Substitutions in a nanobody directed at a butterfly lipocalin-family protein

The target was a protein from butterflies (Papilionoidea) containing a lipocalin/cytosolic fatty-acid binding domain, and the sequence used may represent just one domain of it. Its site combined strands and loops, with aromatic and aliphatic side chains lying among asparagines and acidic residues.

Target sequence: MYKNMVILFLFKIVQSQILQFGNCSNITTMDYFQIDKFLGKWYVIEQYPVWYEEDGHCAFKVFELCERRVRIQSGYVKDKIQYIVTVNSTYYSGDDAIFEIEKNNIDPVGVPLSVITTDYANYSLLYGCRVNENLQLKYMTAWILSRSLTLSPDILETAYRELNAIPDASSGYLQTVDHNESKCAYQWTAEIHAVNTSTND

Starting nanobody (VHH): QLQLVETGGGLVKPGGSLRLSCVVSGFPVLFYFMAWVRQAPGKELEWVSSIFDAFDAAYYEDSVKGRFTISTDNAKNTLYLQMSSLKPEDTAVYYCARDAFPLFNGKYWGQGTQVTVSS

Predicted starting complex, target first:
Amino acid sequence: MYKNMVILFLFKIVQSQILQFGNCSNITTMDYFQIDKFLGKWYVIEQYPVWYEEDGHCAFKVFELCERRVRIQSGYVKDKIQYIVTVNSTYYSGDDAIFEIEKNNIDPVGVPLSVITTDYANYSLLYGCRVNENLQLKYMTAWILSRSLTLSPDILETAYRELNAIPDASSGYLQTVDHNESKCAYQWTAEIHAVNTSTND
Amino acid sequence: QLQLVETGGGLVKPGGSLRLSCVVSGFPVLFYFMAWVRQAPGKELEWVSSIFDAFDAAYYEDSVKGRFTISTDNAKNTLYLQMSSLKPEDTAVYYCARDAFPLFNGKYWGQGTQVTVSS
């Protein structure tokens, strides 16, 4: 009995992603979300691990409205190269603050992004969860975003409390993003556009 | 001590079939984004197919859609690429990798297996 539980627990700890057994909890998103105030550039202060950003620094996100789609650019710097990964999402104005991510060859799970809270001008807390019901395996994502390269300790502590209030979520899974000037310097930009199965049929 | 070992390459006539295998040790393939990548003589690396089996997600480059099938066997911790309707353009060294796409900068991939499609 304990041997199987210990193996699964240790496996989860060493992964570069947050995978857990169990279902996703219901998520309460921000009321009266104003997409027009949310758009633009956000620096990532802390996040759950993202597999394609391993060993990267200076992570940021840009949200752009293109017709009925929100284009999400995730940027980071590794070895003097700035990588820009672009994915599409669907957002319906007036609905819950959720970006539905199209599964693609970069984000194969397509975890929806829920805006838990934002003041639009300083910080945002995003969280997402998607489950494979047959395996009872869930993939969790989270971001603490800031309009600036830093975030005050008081705001950061508030974001931790908000994240920890979500069942099974934890601020303990967050990794700090390094925005040191020397690590953010780059000579080249690599732009990668995600491809999904629905587009290629 | 992570290890990926490709096998199953060879010489085949156009229209033929091959199944590539990648035996993995050190991590469970079910829980990672696994890929096949190829390099034709004198060309850059090209992504072929990817799978994240735990979430039933499989993706293919346009030129191989309908001809190639990526899969895993969790019990054997093995990644497969079933190739059919092979064309001379499919001639390449094929590598399996973890986390290789989009930038081919993954830390773990195998030595590769040669596939040659010729009359």

All structures and effects on binding described here came from calculation, and none was measured in an experiment. Residues are numbered sequentially along each chain, without an antibody numbering scheme.

In the starting model, binder F33 in CDR1 and Y59 in CDR2 lay against the target loop running from K103 to V109. Binder F55 reached a patch around target Y139, while CDR3 met target I106, Y83 and I192 and formed salt bridges from its K107 to target E54 and D55.

The first mutant, F55→H in CDR2, was predicted to impair binding. The phenylalanine had rested against target L19, V109, V131, N132 and Y139, whereas the histidine mutant could not be placed reliably. Histidine is smaller and more polar, so it probably suited this largely hydrophobic patch less well. The starting design was kept.

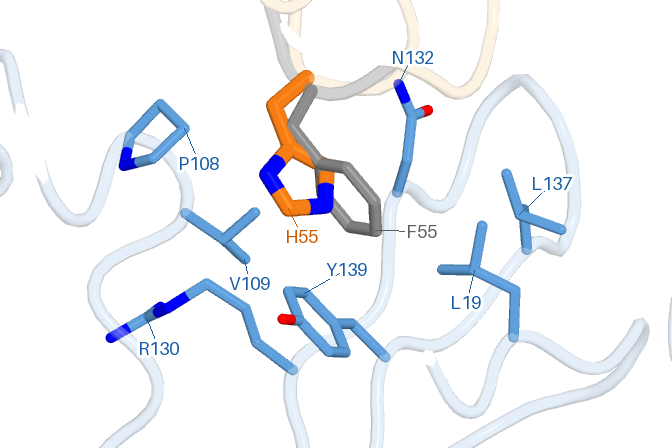
F55→H is overlaid on the earlier pose, with the old side chain gray, the new one orange and target residues, including L19, V109 and Y139, blue. In every panel, a dashed line is a polar contact in that particular model; the text counts only contacts that most of the models share.

Y59→G, also in CDR2, was disfavored by the calculation. The tyrosine had covered target K103, N104, N105, P108 and T197 and hydrogen-bonded to the backbone of N104 and P108. No dependable complex emerged with glycine. Removing the side chain presumably left this target loop without a surface to lean on, and may also have loosened the binder's backbone.

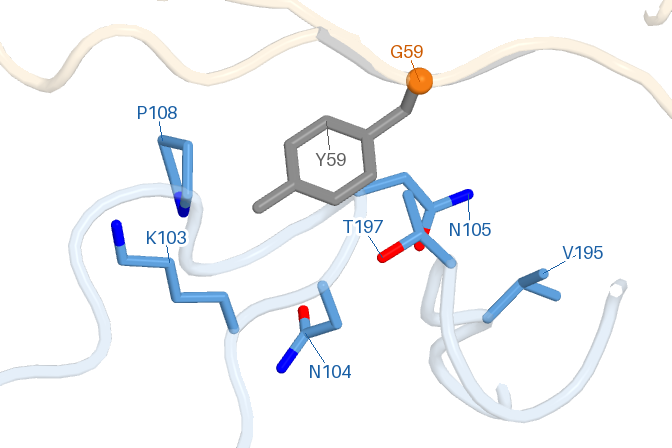
Y59→G is overlaid on the earlier pose beside target K103, N104, N105 and P108.

The substitution N105→S in the binder's CDR3 left predicted binding about the same. Both asparagine and serine only grazed target K78, so exchanging one small polar side chain for another had little to alter. The starting sequence remained the best design so far.

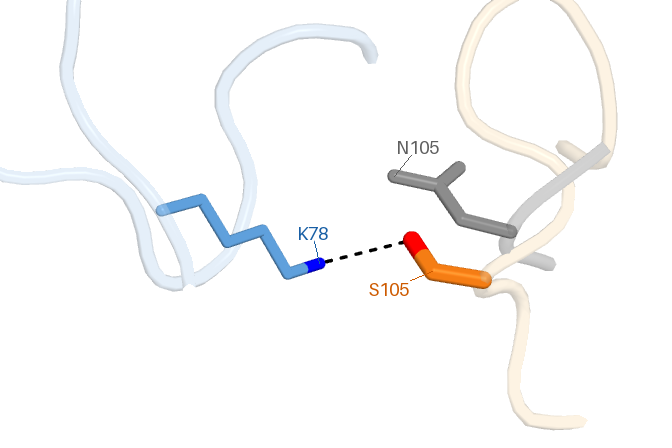
Binder N105→S is shown with target K78.

With Y59→H in CDR2, the calculation showed no clear preference, and the substitution was not adopted. Histidine preserved the packing against target K103, N104, N105 and P108 and the hydrogen bond to the N104 backbone, but lost the T197 contact and the bond to P108. Elsewhere, binder Y60 met target N200, as did backbone hydrogen bonds from binder G66 and F68. A smaller ring seemed able to do much of tyrosine's work, although these new contacts may have offset a loss.

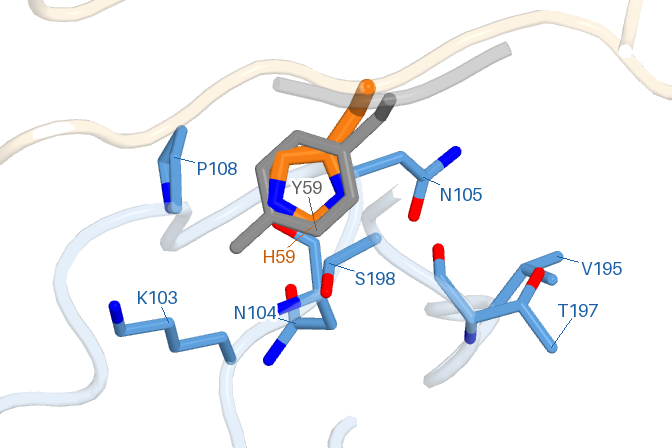
Y59→H is shown among target K103, N104, N105, P108 and T197.

In CDR1, F33→T was predicted to impair binding. The phenylalanine had sat among target W51, N105, I106 and P108, and the threonine mutant had no well-defined position on the target. A short, branched, polar side chain probably could not span the space between the tryptophan and the loop as a flat ring had.

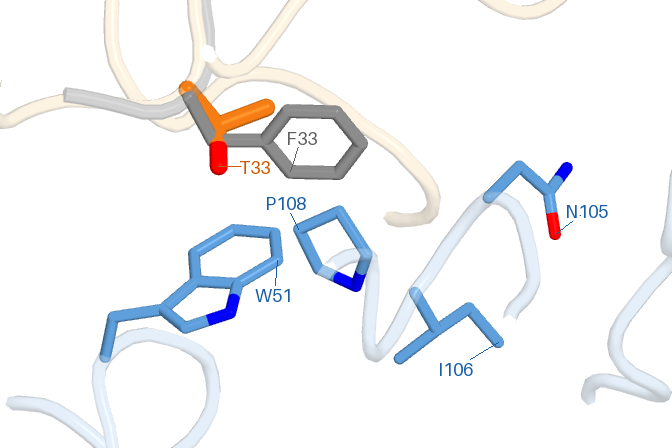
F33→T is superimposed on the earlier pose with target W51, N105, I106 and P108.

The CDR2 mutant F55→L was disfavored relative to the starting design. Its model was too uncertain to show what replaced the ring's contacts with target L19, V109, V131, N132 and Y139. Since leucine is also hydrophobic, the result suggested that this patch responded to the size and flatness of phenylalanine as well as to its nonpolar character.

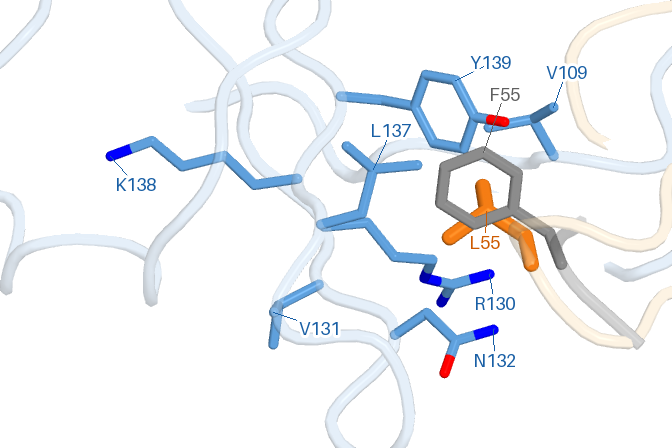
F55→L is shown near target V109, N132, L137 and Y139.

The next mutant combined F33→Y in CDR1, F55→Y in CDR2 and D99→V in CDR3, and it was predicted to impair binding. Beforehand, binder F33 had touched target W51 and the nearby loop, F55 had occupied the Y139 patch, and D99 had lain against W51, close to the like charge of target E54. Valine would remove that repulsion, but the mutant yielded no trustworthy arrangement, and the loss could not be assigned to any one substitution.

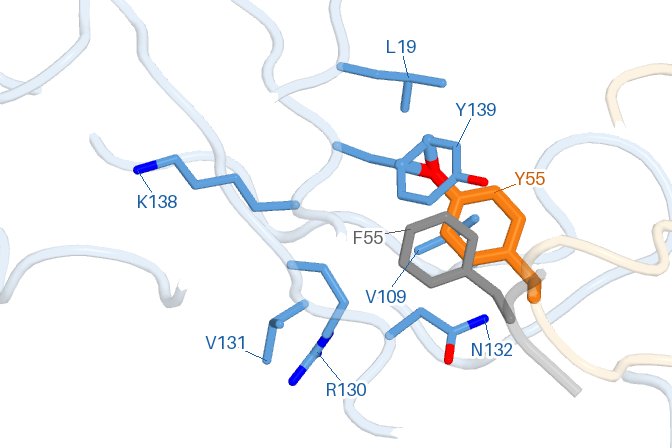
F55→Y is shown with target L19, V109, N132 and Y139.

On its own, F33→Y was strongly favored by the calculation and gave the new best design so far. The ring still lay against target W51, N105 and P108, gave up its contact with I106, and gained a hydrogen bond to the backbone of target N105. The added hydroxyl probably anchored a ring that already fitted well. This implied that the preceding mutant had suffered from F55→Y, D99→V or the way the substitutions combined.

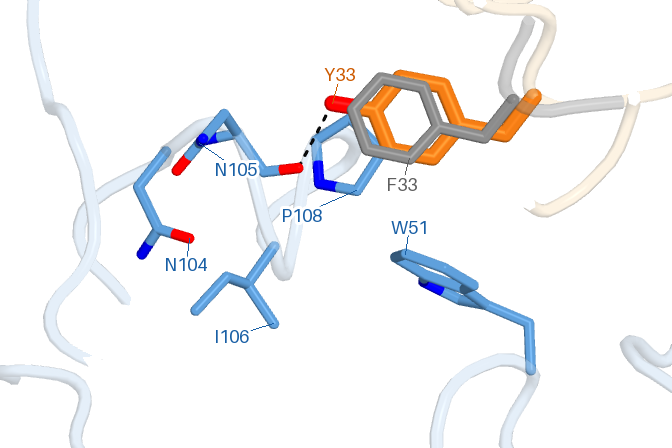
F33→Y is shown beside target W51, N105, I106 and P108.

Made on this new background, Y33→V in CDR1 with F55→Y and Y59→V in CDR2 was predicted to impair binding greatly. Binder Y33 and Y59 had both packed against the target loop and hydrogen-bonded to its backbone, while F55 had met target L19, V109, N132, L137, K138 and Y139. The mutant could not be positioned with confidence. Replacing rings with short valines plausibly stripped away much of the packing, though the individual effects were not separable.

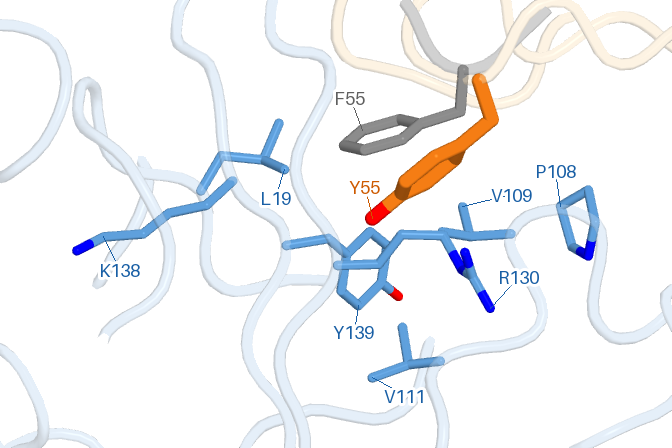
F55→Y is laid onto the earlier pose near target L19, V109, K138 and Y139.

Y59→F in CDR2 was predicted to improve binding and was carried forward alongside Y33. Phenylalanine stayed against target K103, N104, N105, P108 and T197, losing the S198 contact and the hydrogen bonds to the N104 and P108 backbone. The contacts alone did not explain the gain. Possibly those bonds had not repaid the cost of taking the hydroxyl out of water. A hydroxyl was thus favored at binder position 33 but dispensable at 59.

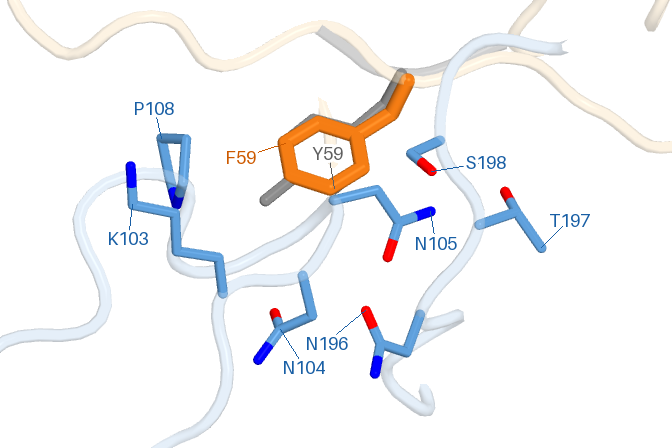
Y59→F is shown with target K103, N104, N105, P108 and T197.

At the same position, F59→W was disfavored, so phenylalanine stayed. Tryptophan still touched target K103, N104 and N105, but exchanged P108 and T197 for N196. In the binder's framework, W47 also lost contact with target N105, and K65 with target T197. The larger double ring appeared to sit differently and disturb its neighbors. Taken with the glycine and histidine results, this pointed to a single ring as the best-fitting size tried.

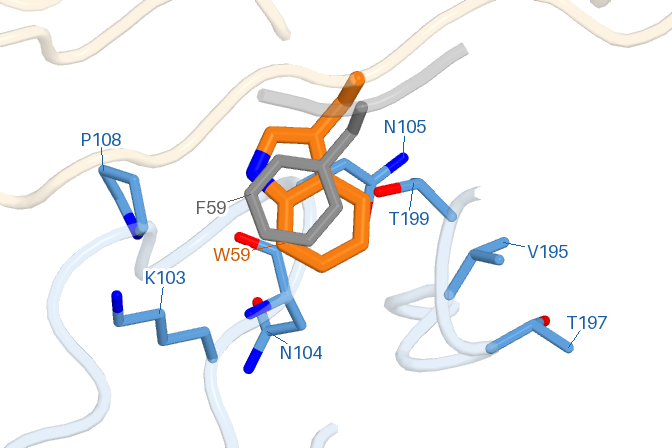
F59→W is shown among target K103, N104, N105, P108 and T197.

The calculation was essentially indifferent to A58→K in CDR2, which was not retained. Alanine had brushed target T197, S198 and T199, and lysine made only glancing contact with T197. A salt bridge from binder K107 to target E54 reappeared elsewhere without a clear benefit. Position 58 seemed too peripheral for the added length and charge to matter.

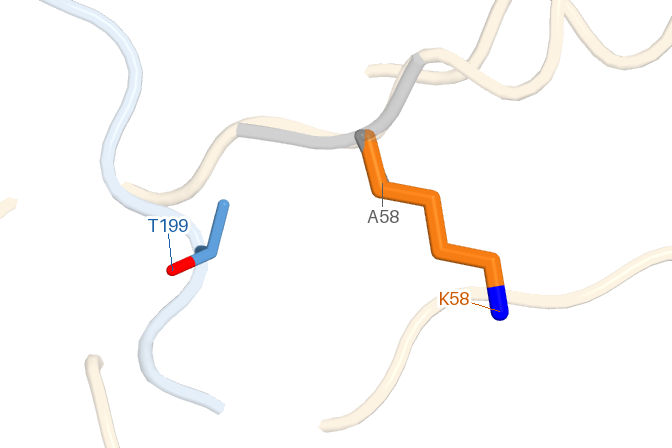
A58→K is shown next to target T199.

Together, Y33→I in CDR1, F59→Y in CDR2 and L103→G in CDR3 were strongly disfavored. In the best design so far, binder Y33 had bonded to the target N105 backbone, F59 had covered the same loop, and L103 had rested on target Y83 and I192. No reliable binding geometry was found for the mutant. Isoleucine lacked both ring and hydroxyl, tyrosine reversed an earlier gain, and glycine removed a hydrophobic side chain, so each could have contributed.

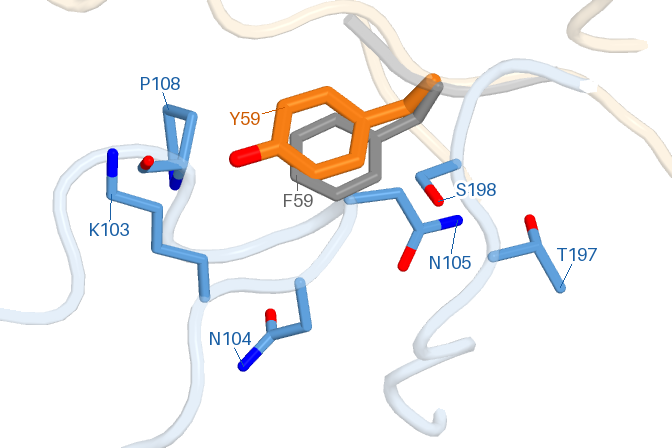
F59→Y is overlaid on the earlier pose with target K103, N104, N105 and P108.

Within the binder's CDR3, the combination of F101→Y, L103→V and N105→P was predicted to improve binding and became the best design so far. The ring at position 101 shifted from target N105 to I106, and valine maintained leucine's contacts with target Y83 and I192. Proline made no consistent contact where asparagine had skimmed target K78 and Y83.

Meanwhile, the unchanged binder F104 gained packing against target W51, Y52 and I106, although binder P102 lost target I192 and the backbone of binder F55 lost a hydrogen bond to target K103. Proline restricts backbone motion and valine is more compact than leucine, so the substitutions may have reshaped CDR3 and brought F104 onto this hydrophobic surface. None was tested alone, and the credit belonged to the set.

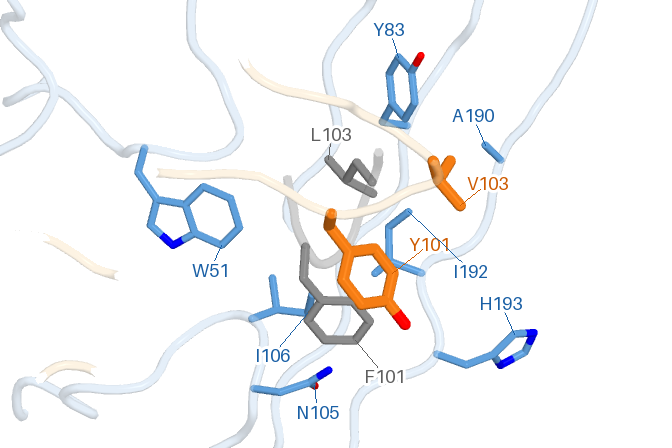
L103→V and F101→Y are shown with target W51, Y83, N105, I106 and I192.

F55→M in CDR2 was predicted to impair binding severely and was discarded. Methionine kept target V109, N132 and Y139, but traded L19, L137 and K138 for R130 and V131. Binder F52 picked up target Q17 and L19, and binder K65 reached target S198, without making up the difference. A flexible chain probably could not reproduce the broad, rigid, nonpolar face of phenylalanine, in keeping with the leucine and histidine results.

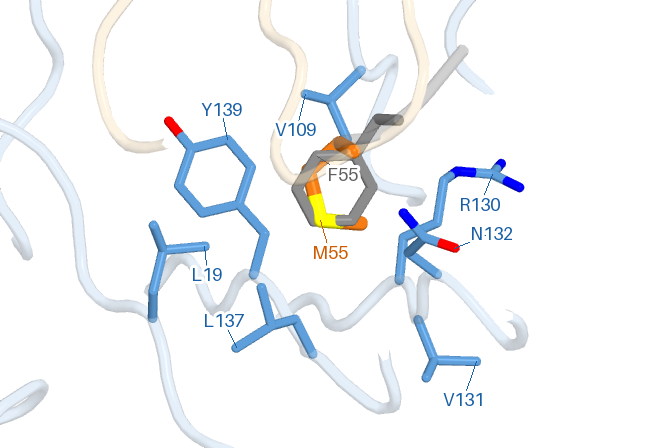
F55→M is shown among target L19, V109, R130, N132, L137 and Y139.

The best design overall carried F33→Y, Y59→F, F101→Y, L103→V and N105→P. The calculation favored it by a large margin over the starting nanobody, and its interface was modelled with confidence.

Final nanobody: QLQLVETGGGLVKPGGSLRLSCVVSGFPVLFYYMAWVRQAPGKELEWVSSIFDAFDAAFYEDSVKGRFTISTDNAKNTLYLQMSSLKPEDTAVYYCARDAYPVFPGKYWGQGTQVTVSS

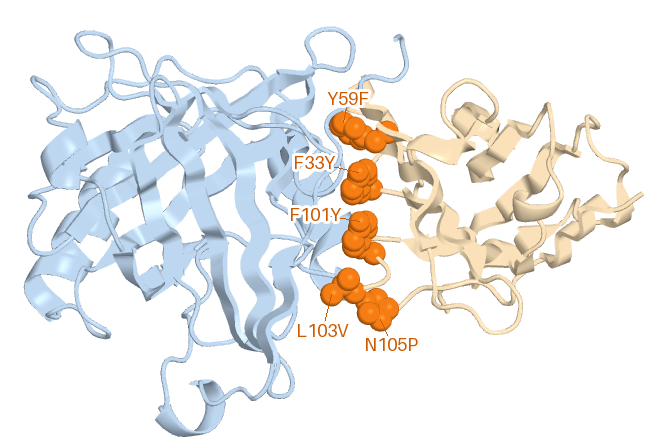
The whole final complex is shown with the target pale blue, the binder pale orange and the side chains that differ from the start as orange spheres.

For this target, the predictions favored an interface carried by aromatic rings at binder positions 33, 55 and 59. Position 33 did best with tyrosine, which lay against target W51 and P108 while bonding to the N105 backbone. Position 55 preferred phenylalanine on the patch formed by target L19, V109, L137 and Y139, and position 59 preferred phenylalanine along the loop from target K103 to P108.

In CDR3, the predictions favored Y101, V103 and P105 as a group, with binder F104 spread over target W51, Y52, Y83, I106 and I192. The final model also included salt bridges from binder K107 to target E54 and D55, and packing of binder P28, F31 and Y32 against target F11, but no substitution tested their importance.

The changes to avoid, according to the calculation, were histidine, leucine or methionine at binder position 55, threonine at 33, and glycine or tryptophan at 59. Tyrosine at 55, valine or isoleucine at 33, valine at 59 or 99, and glycine at 103 appeared only in disfavored combinations, so the case against each was less certain.